A protein surface that mixes exposed hydrocarbon with charge poses a double problem: a binder must cover the nonpolar groups without stranding the charged ones beside them. The site studied here, on an archaeal HNH endonuclease, set aromatic and aliphatic side chains among lysines, arginines and aspartates. The binder was a nanobody, numbered sequentially rather than by an antibody scheme. All structures and binding outcomes were computed, not measured.

Target sequence: MSISLKQLEKAIKKSYCRESCHYKFLWDDKSLPDSAGHCRVVSLIVNDYFGGDILYSNVKGNPKWDHYWNRLDNGKEVDFTMDQFPKNVKFVKFKIISRKDVLSSKRTQKGYRILKKRLFKIL

Starting nanobody: QVQLQESGGGVVGPGGSLRLACAFSGRTSGFTILAWFRQTPGEERDFVAAIKTDTGKPSYGDFVEGRFTITRDNAKNTVNLQMNFLKPEDTADYYCAAIRFVNGILWYEYWGQGTQVTVSS

Predicted starting complex, target first:
Amino acid sequence: MSISLKQLEKAIKKSYCRESCHYKFLWDDKSLPDSAGHCRVVSLIVNDYFGGDILYSNVKGNPKWDHYWNRLDNGKEVDFTMDQFPKNVKFVKFKIISRKDVLSSKRTQKGYRILKKRLFKIL
Amino acid sequence: QVQLQESGGGVVGPGGSLRLACAFSGRTSGFTILAWFRQTPGEERDFVAAIKTDTGKPSYGDFVEGRFTITRDNAKNTVNLQMNFLKPEDTADYYCAAIRFVNGILWYEYWGQGTQVTVSS
């Protein structure tokens, strides 16, 4: 089934849950948007539907704050979890990261399976 | 400038208990979350417990399953982790962390040096 980027983003926003979030304390803090803690899983899902590259970086000045997003084959960058950051956030130079590397984390594997299952019910 | 120092690690048998403490010094105002993480060699750092400084509300990783309790003692400037019913898979280096949000979700993380917990079977 073919879907648009806009349709996928809408469906992903409805699919977030505590179990798909990378750290439970991010989900439990209701001052944060639901996208917080989901950038790894969302990058994998966008890659599932649209291919391209998964990009990886860190917030400049905070190397422990990782960020993952996508670049499609036509060069368009897609970042459905950018709302977790303030305006004018800056990142160090990104690198391309493989699906294997993103999925090397068991926490990411679990979140990915959970969000995919929930997404399938919506789409 | 903030320093975090963990203590209370050690060796215990399965089913045993340990109480970890994290003392923090320096400028401690503005932290929004105080937390414990753990790490085994070759693995990513895993979330154990957190407490919000404004509400005192705790949050726990799934593997905790009611066995651990995080508490904060403002008078002593400490955050503690009571660990009960310990299992061999709880063996790890335990780190405390303090998180300060700046401009929404942008944050600064401060980490201690870690304290080893070993649950020998």

In the starting model, the binder's I33, F37, F47, A50, S59 and I99 gathered around the target's F25. Its framework residues E44 and D46 formed salt bridges with the target's R107, and D62 with R18, while CDR3 lay across the target's L32, W65 and P86. Each round was compared with the baseline, the best design up to that point.

The first round combined S59T in CDR2 with N103Y in CDR3. S59 had rested against the target's F25 and D28, hydrogen-bonding to the latter, and N103 had touched P86. The model suggested that the pair hindered recognition of the target. No reliable binding geometry emerged. Both substitutions added bulk, but their effects could not be separated.

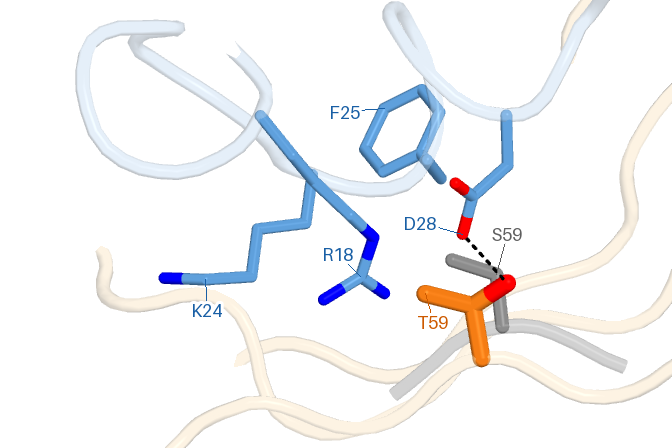
S59T beside the target's R18, K24, F25 and D28, with the old side chain gray, the new one orange and target residues blue. In every panel, a dashed line is a polar contact in that particular model; the text follows the consensus of the predictions, so the two can differ.

The second round paired I105D with Y108H in CDR3. I105 had lain against the target's L32, W65, Q84 and F85, whereas Y108 only grazed N62. The computed verdict was that the pair destabilized binding. Again the complex could not be modelled with confidence. A carboxylate among largely nonpolar neighbours was a plausible cost, although Y108H may have contributed.

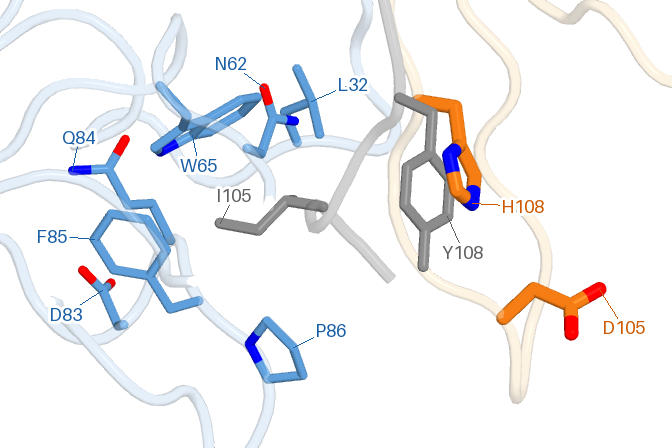
I105D and Y108H laid onto the earlier pose, near the target's L32, N62, W65, Q84 and F85.

The third round introduced K52F in CDR2, where the lysine had formed a salt bridge with the target's D29. The substitution was predicted to leave the binder holding the target more tightly. The ring lay against D28 and D29, and a new salt bridge joined the binder's E43 to the target's K106, though some CDR3 contacts lapsed. An exposed ion pair often contributes little, so covering this stretch of helix and loop with a flat ring may have been worth more. K52F entered the baseline.

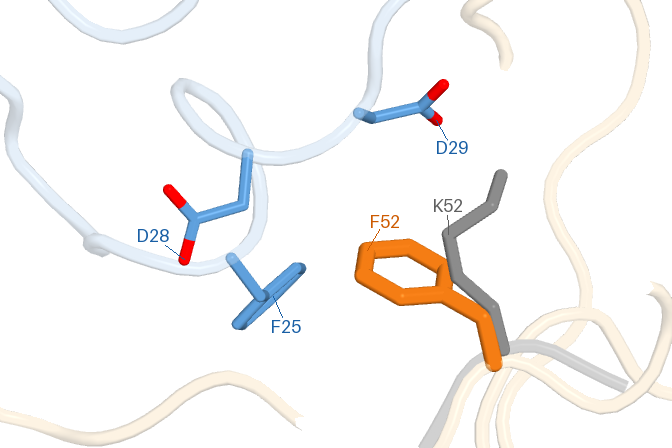
K52F with the target's F25, D28 and D29.

The fourth round made G104A at a CDR3 glycine that only brushed the target's L32, W65 and Q84. Predicted binding deteriorated sharply against the baseline. The model found no dependable placement, and the glycine's faint contacts did not explain so large a response to one methyl group.

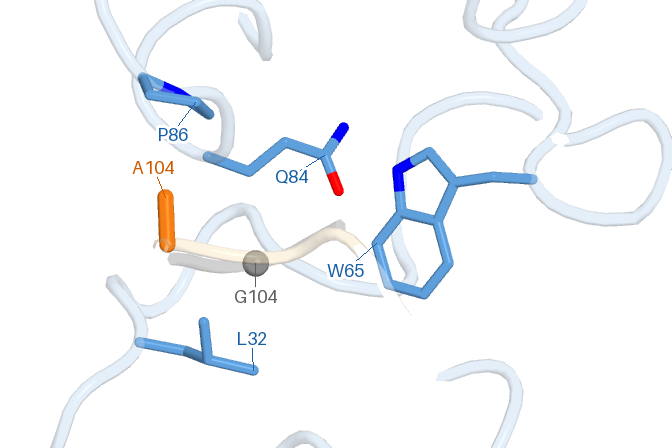
G104A laid onto the earlier pose, with the target's L32, W65, Q84 and P86.

The fifth round tested I105K; in the current baseline, the isoleucine rested on the target's P86. The computed outlook for binding was negative. The lysine contacted F85 and P86 and hydrogen-bonded to the backbone of D83. However, the binder's F101 lost the target's F25, the E43 salt bridge disappeared, and the binder's R45 approached the like-charged K64 of the target. The new hydrogen bond apparently did not repay these disturbances.

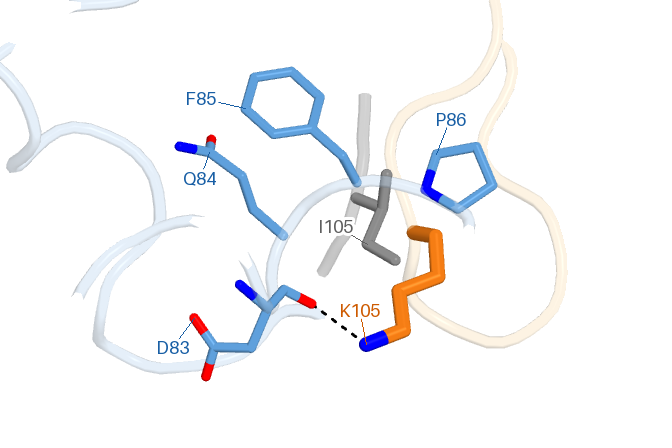
I105K with the target's D83, Q84, F85 and P86, the old binder laid onto the new pose.

The sixth round replaced the ring lying against the target's D28 and D29 through F52R. Checked in silico, this looked like a large downgrade. Despite the two nearby aspartates, no credible complex was obtained. Together with the original lysine, this suggested that the position gained more from nonpolar packing than from complementary charge.

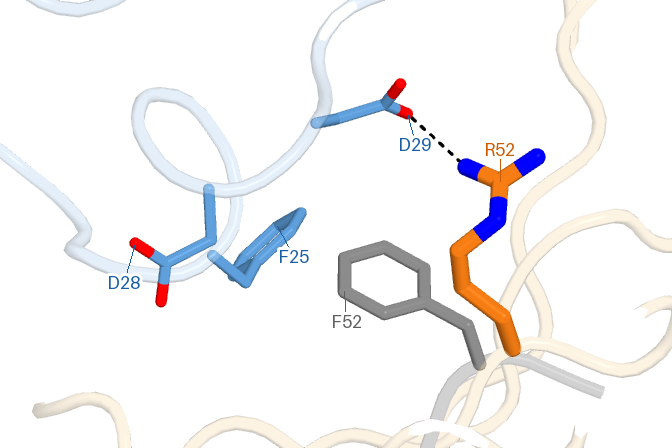
F52R with the target's F25, D28 and D29.

The seventh round exchanged the isoleucine on the target's P86 for its isomer, I105L. The model suggested that recognition was essentially unaffected. Leucine kept P86 and also reached V59 and W65, so additional contacts did not necessarily bring a predicted advantage. Aliphatic character seemed to matter more than branching, and the baseline retained isoleucine.

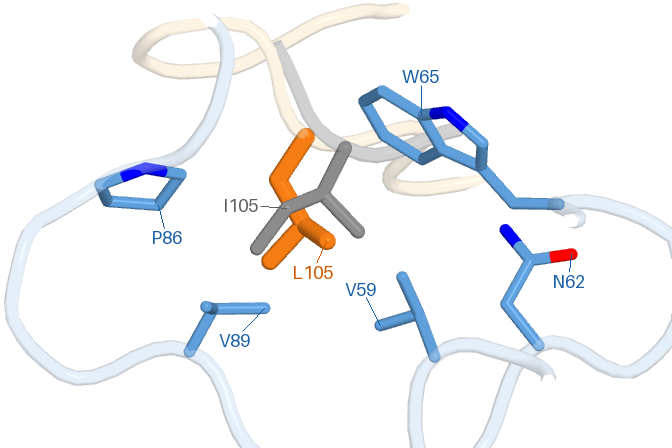
I105L among the target's V59, N62, W65, P86 and V89.

The eighth round applied S59R to the serine that touched the target's F25 and hydrogen-bonded to D28. The predicted verdict was strongly destabilizing. The variant could not be placed with any certainty. Arginine might have paired with D28, but it was probably too long for a position so close to F25, with the target's positive R18 and K24 also nearby.

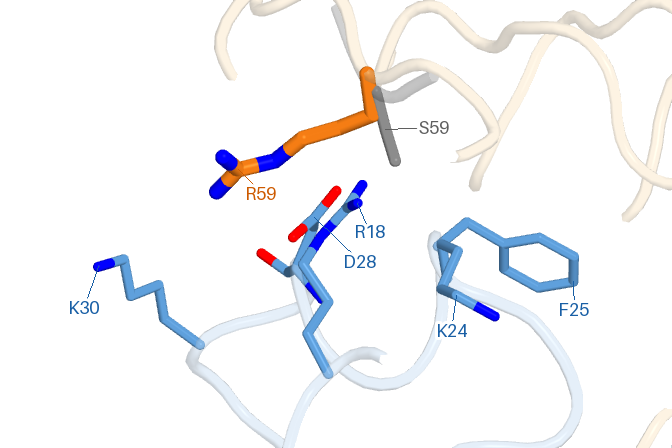
S59R laid onto the earlier pose, with the target's R18, K24, F25, D28 and K30.

The ninth round examined I105D alone, replacing the isoleucine that lay on the target's P86. By the prediction, this left the binder holding the target less tightly. The aspartate merely skimmed P86 and N88, and the binder's F101 and N103 lost contacts too. With both charges disfavored and leucine tolerated, position 105 appeared to need a hydrophobic side chain to help seat the loop.

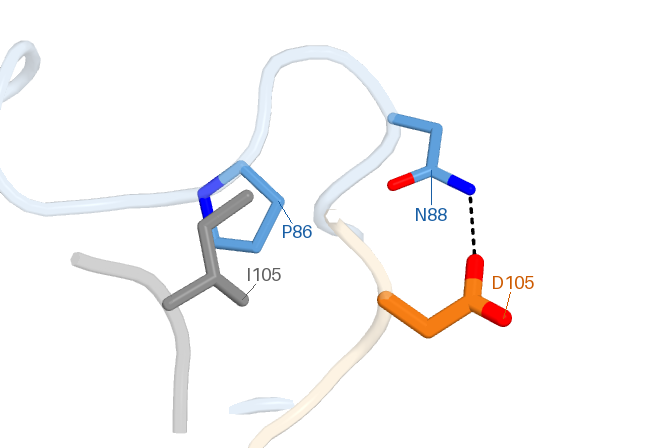
I105D with the target's P86 and N88, the old binder laid onto the new pose.

The tenth round joined F52L to L106Y. F52 had covered the target's D28 and D29, while L106, in CDR3, had touched N62 and W65 and made a backbone hydrogen bond to N62. Modelled binding declined relative to the baseline. The tyrosine kept that bond, contacted L26, D29, L32 and W65, and hydrogen-bonded to D29. L52 touched only D28, however, and the binder's S59 lost F25. These losses may have outweighed the gains, but neither substitution could be singled out.

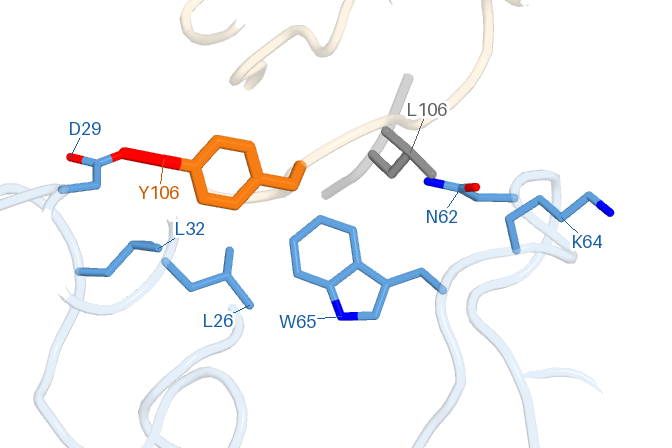
L106Y with the target's L26, D29, L32, N62, K64 and W65.

The eleventh round isolated F52L, again replacing the ring against the target's D28 and D29. The predicted binding outlook was unfavorable. Leucine touched both aspartates, but the salt bridges from the binder's E43 and E44 to the target's K106 and R107 were lost, while one formed between the binder's D62 and K110. Hydrophobicity alone thus seemed insufficient; the broader aromatic face may have held the framework in better register.

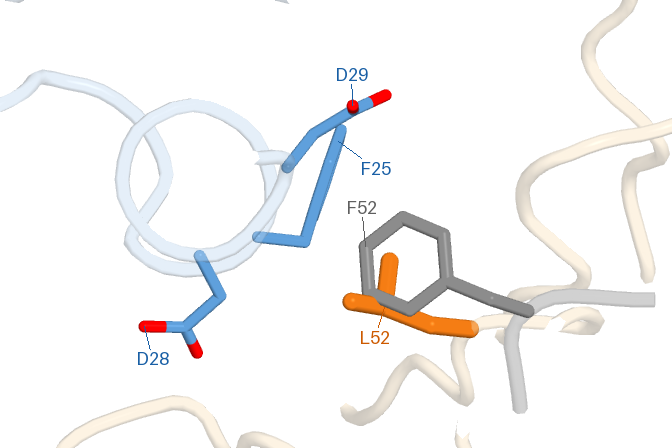
F52L with the target's F25, D28 and D29.

The twelfth round made N103V, where the asparagine had touched the target's P86. On computational inspection, it looked like a downgrade. Valine made no lasting contact with the target, the binder's F101 lost F25, and its R45 again neared the target's K64. The β-branched side chain may have reshaped the loop, which would account for effects beyond its own position.

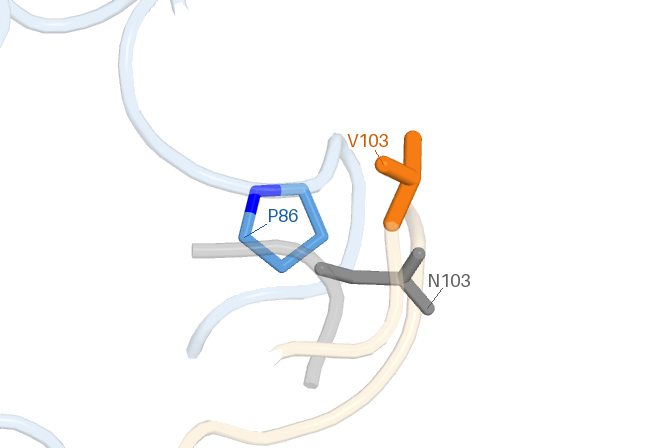
N103V with the target's P86.

The thirteenth round introduced F101W in CDR3, where the phenylalanine had contacted the target's F25 and W65. The model suggested that this enhanced recognition. The indole lay against F25, L26 and D29 and hydrogen-bonded to D29, although the binder's N103 lost P86 and L106 lost its bond to N62. Tryptophan offers a wide nonpolar face with an NH donor, which plausibly suited a hydrophobic patch edged by an aspartate. F101W was carried forward.

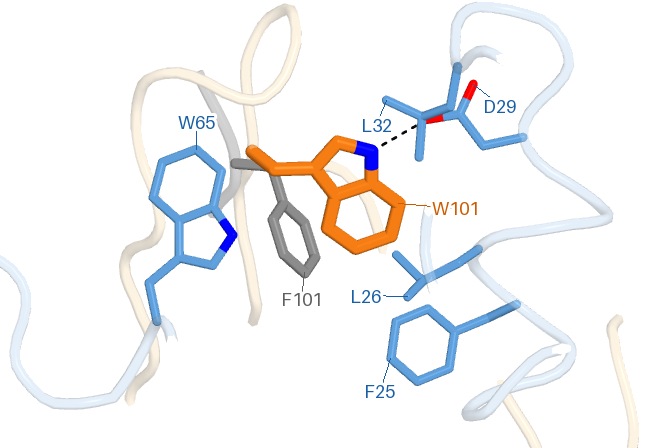
F101W among the target's F25, L26, D29, L32 and W65.

The fourteenth round tested S59N at the serine adjoining the target's F25 and hydrogen-bonded to D28. The computed verdict was a marked destabilization of binding. Asparagine preserved the hydrogen bond and the F25 contact, yet the binder's F47, Y60 and E109 lost interactions with the target's K24, R18 and K64, respectively. As in the other variants here, extra bulk may have prevented the two surfaces from settling together.

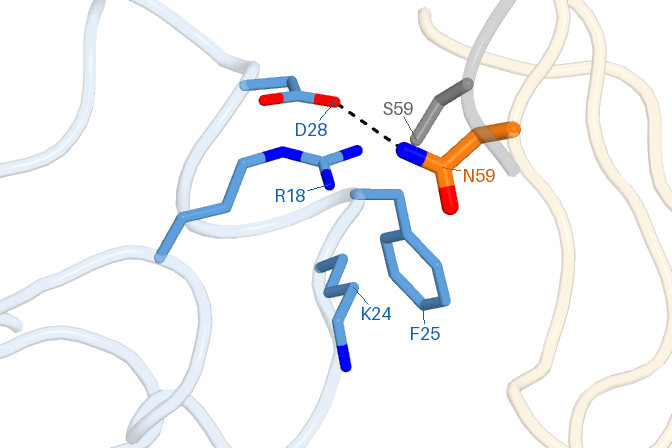
S59N with the target's R18, K24, F25 and D28.

The fifteenth round combined G104S and E109D in CDR3. G104 had lightly touched the target's W65, F85 and P86, and E109 had formed a salt bridge with K64. The pair was predicted to leave the binder gripping the target more tightly. S104 lay against Q84 and hydrogen-bonded to its backbone, D109 kept the salt bridge, and the binder's E44 gained a hydrogen bond to the backbone of the target's K106. A hydroxyl offered an anchor that alanine had lacked, but the baselines differed, and the gain could not be assigned to either substitution. Both were retained.

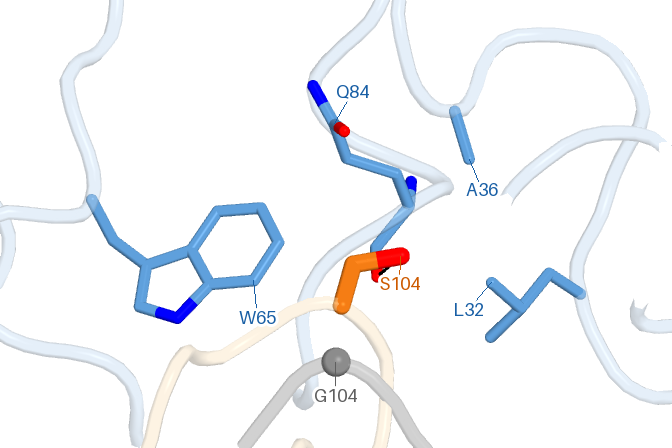
G104S with the target's L32, A36, W65 and Q84.

The best design therefore carried K52F, F101W, G104S and E109D. Its predicted binding was far better than that of the starting nanobody, although the modelled interface was only moderately confident.

Final nanobody: QVQLQESGGGVVGPGGSLRLACAFSGRTSGFTILAWFRQTPGEERDFVAAIFTDTGKPSYGDFVEGRFTITRDNAKNTVNLQMNFLKPEDTADYYCAAIRWVNSILWYDYWGQGTQVTVSS

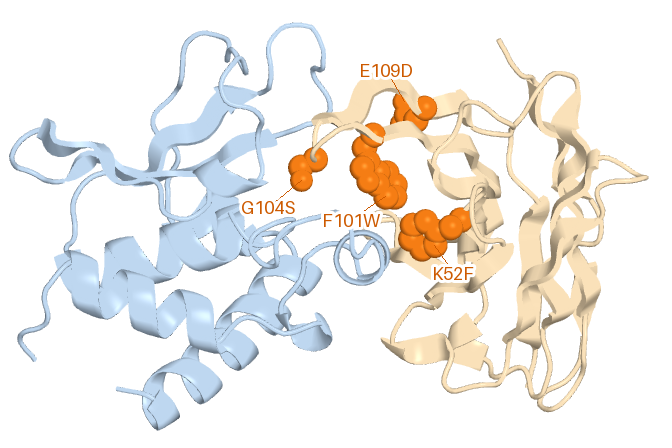
The whole final complex, with the target pale blue, the binder pale orange and side chains that differ from the start as orange spheres.

Overall, the predictions favored a binder that surrounded the target's F25 with I33, F37, F47 and W101, and met its basic residues with acids: E43 at K106, E44 and D46 at R107, D62 at R18 and K24, and D109 at K64. Of those acidic positions, only 109 was varied. Beside the target's D28 and D29, the predictions preferred aromatic rings, phenylalanine at 52 and hydrogen-bonding tryptophan at 101, with a small serine at 59. Near Q84 and P86, they favored asparagine at 103 and isoleucine or leucine at 105, while serine at 104 was supported only together with D109. They argued against positive charge or leucine at 52, larger side chains at 59, valine at 103, alanine at 104 and either charge at 105.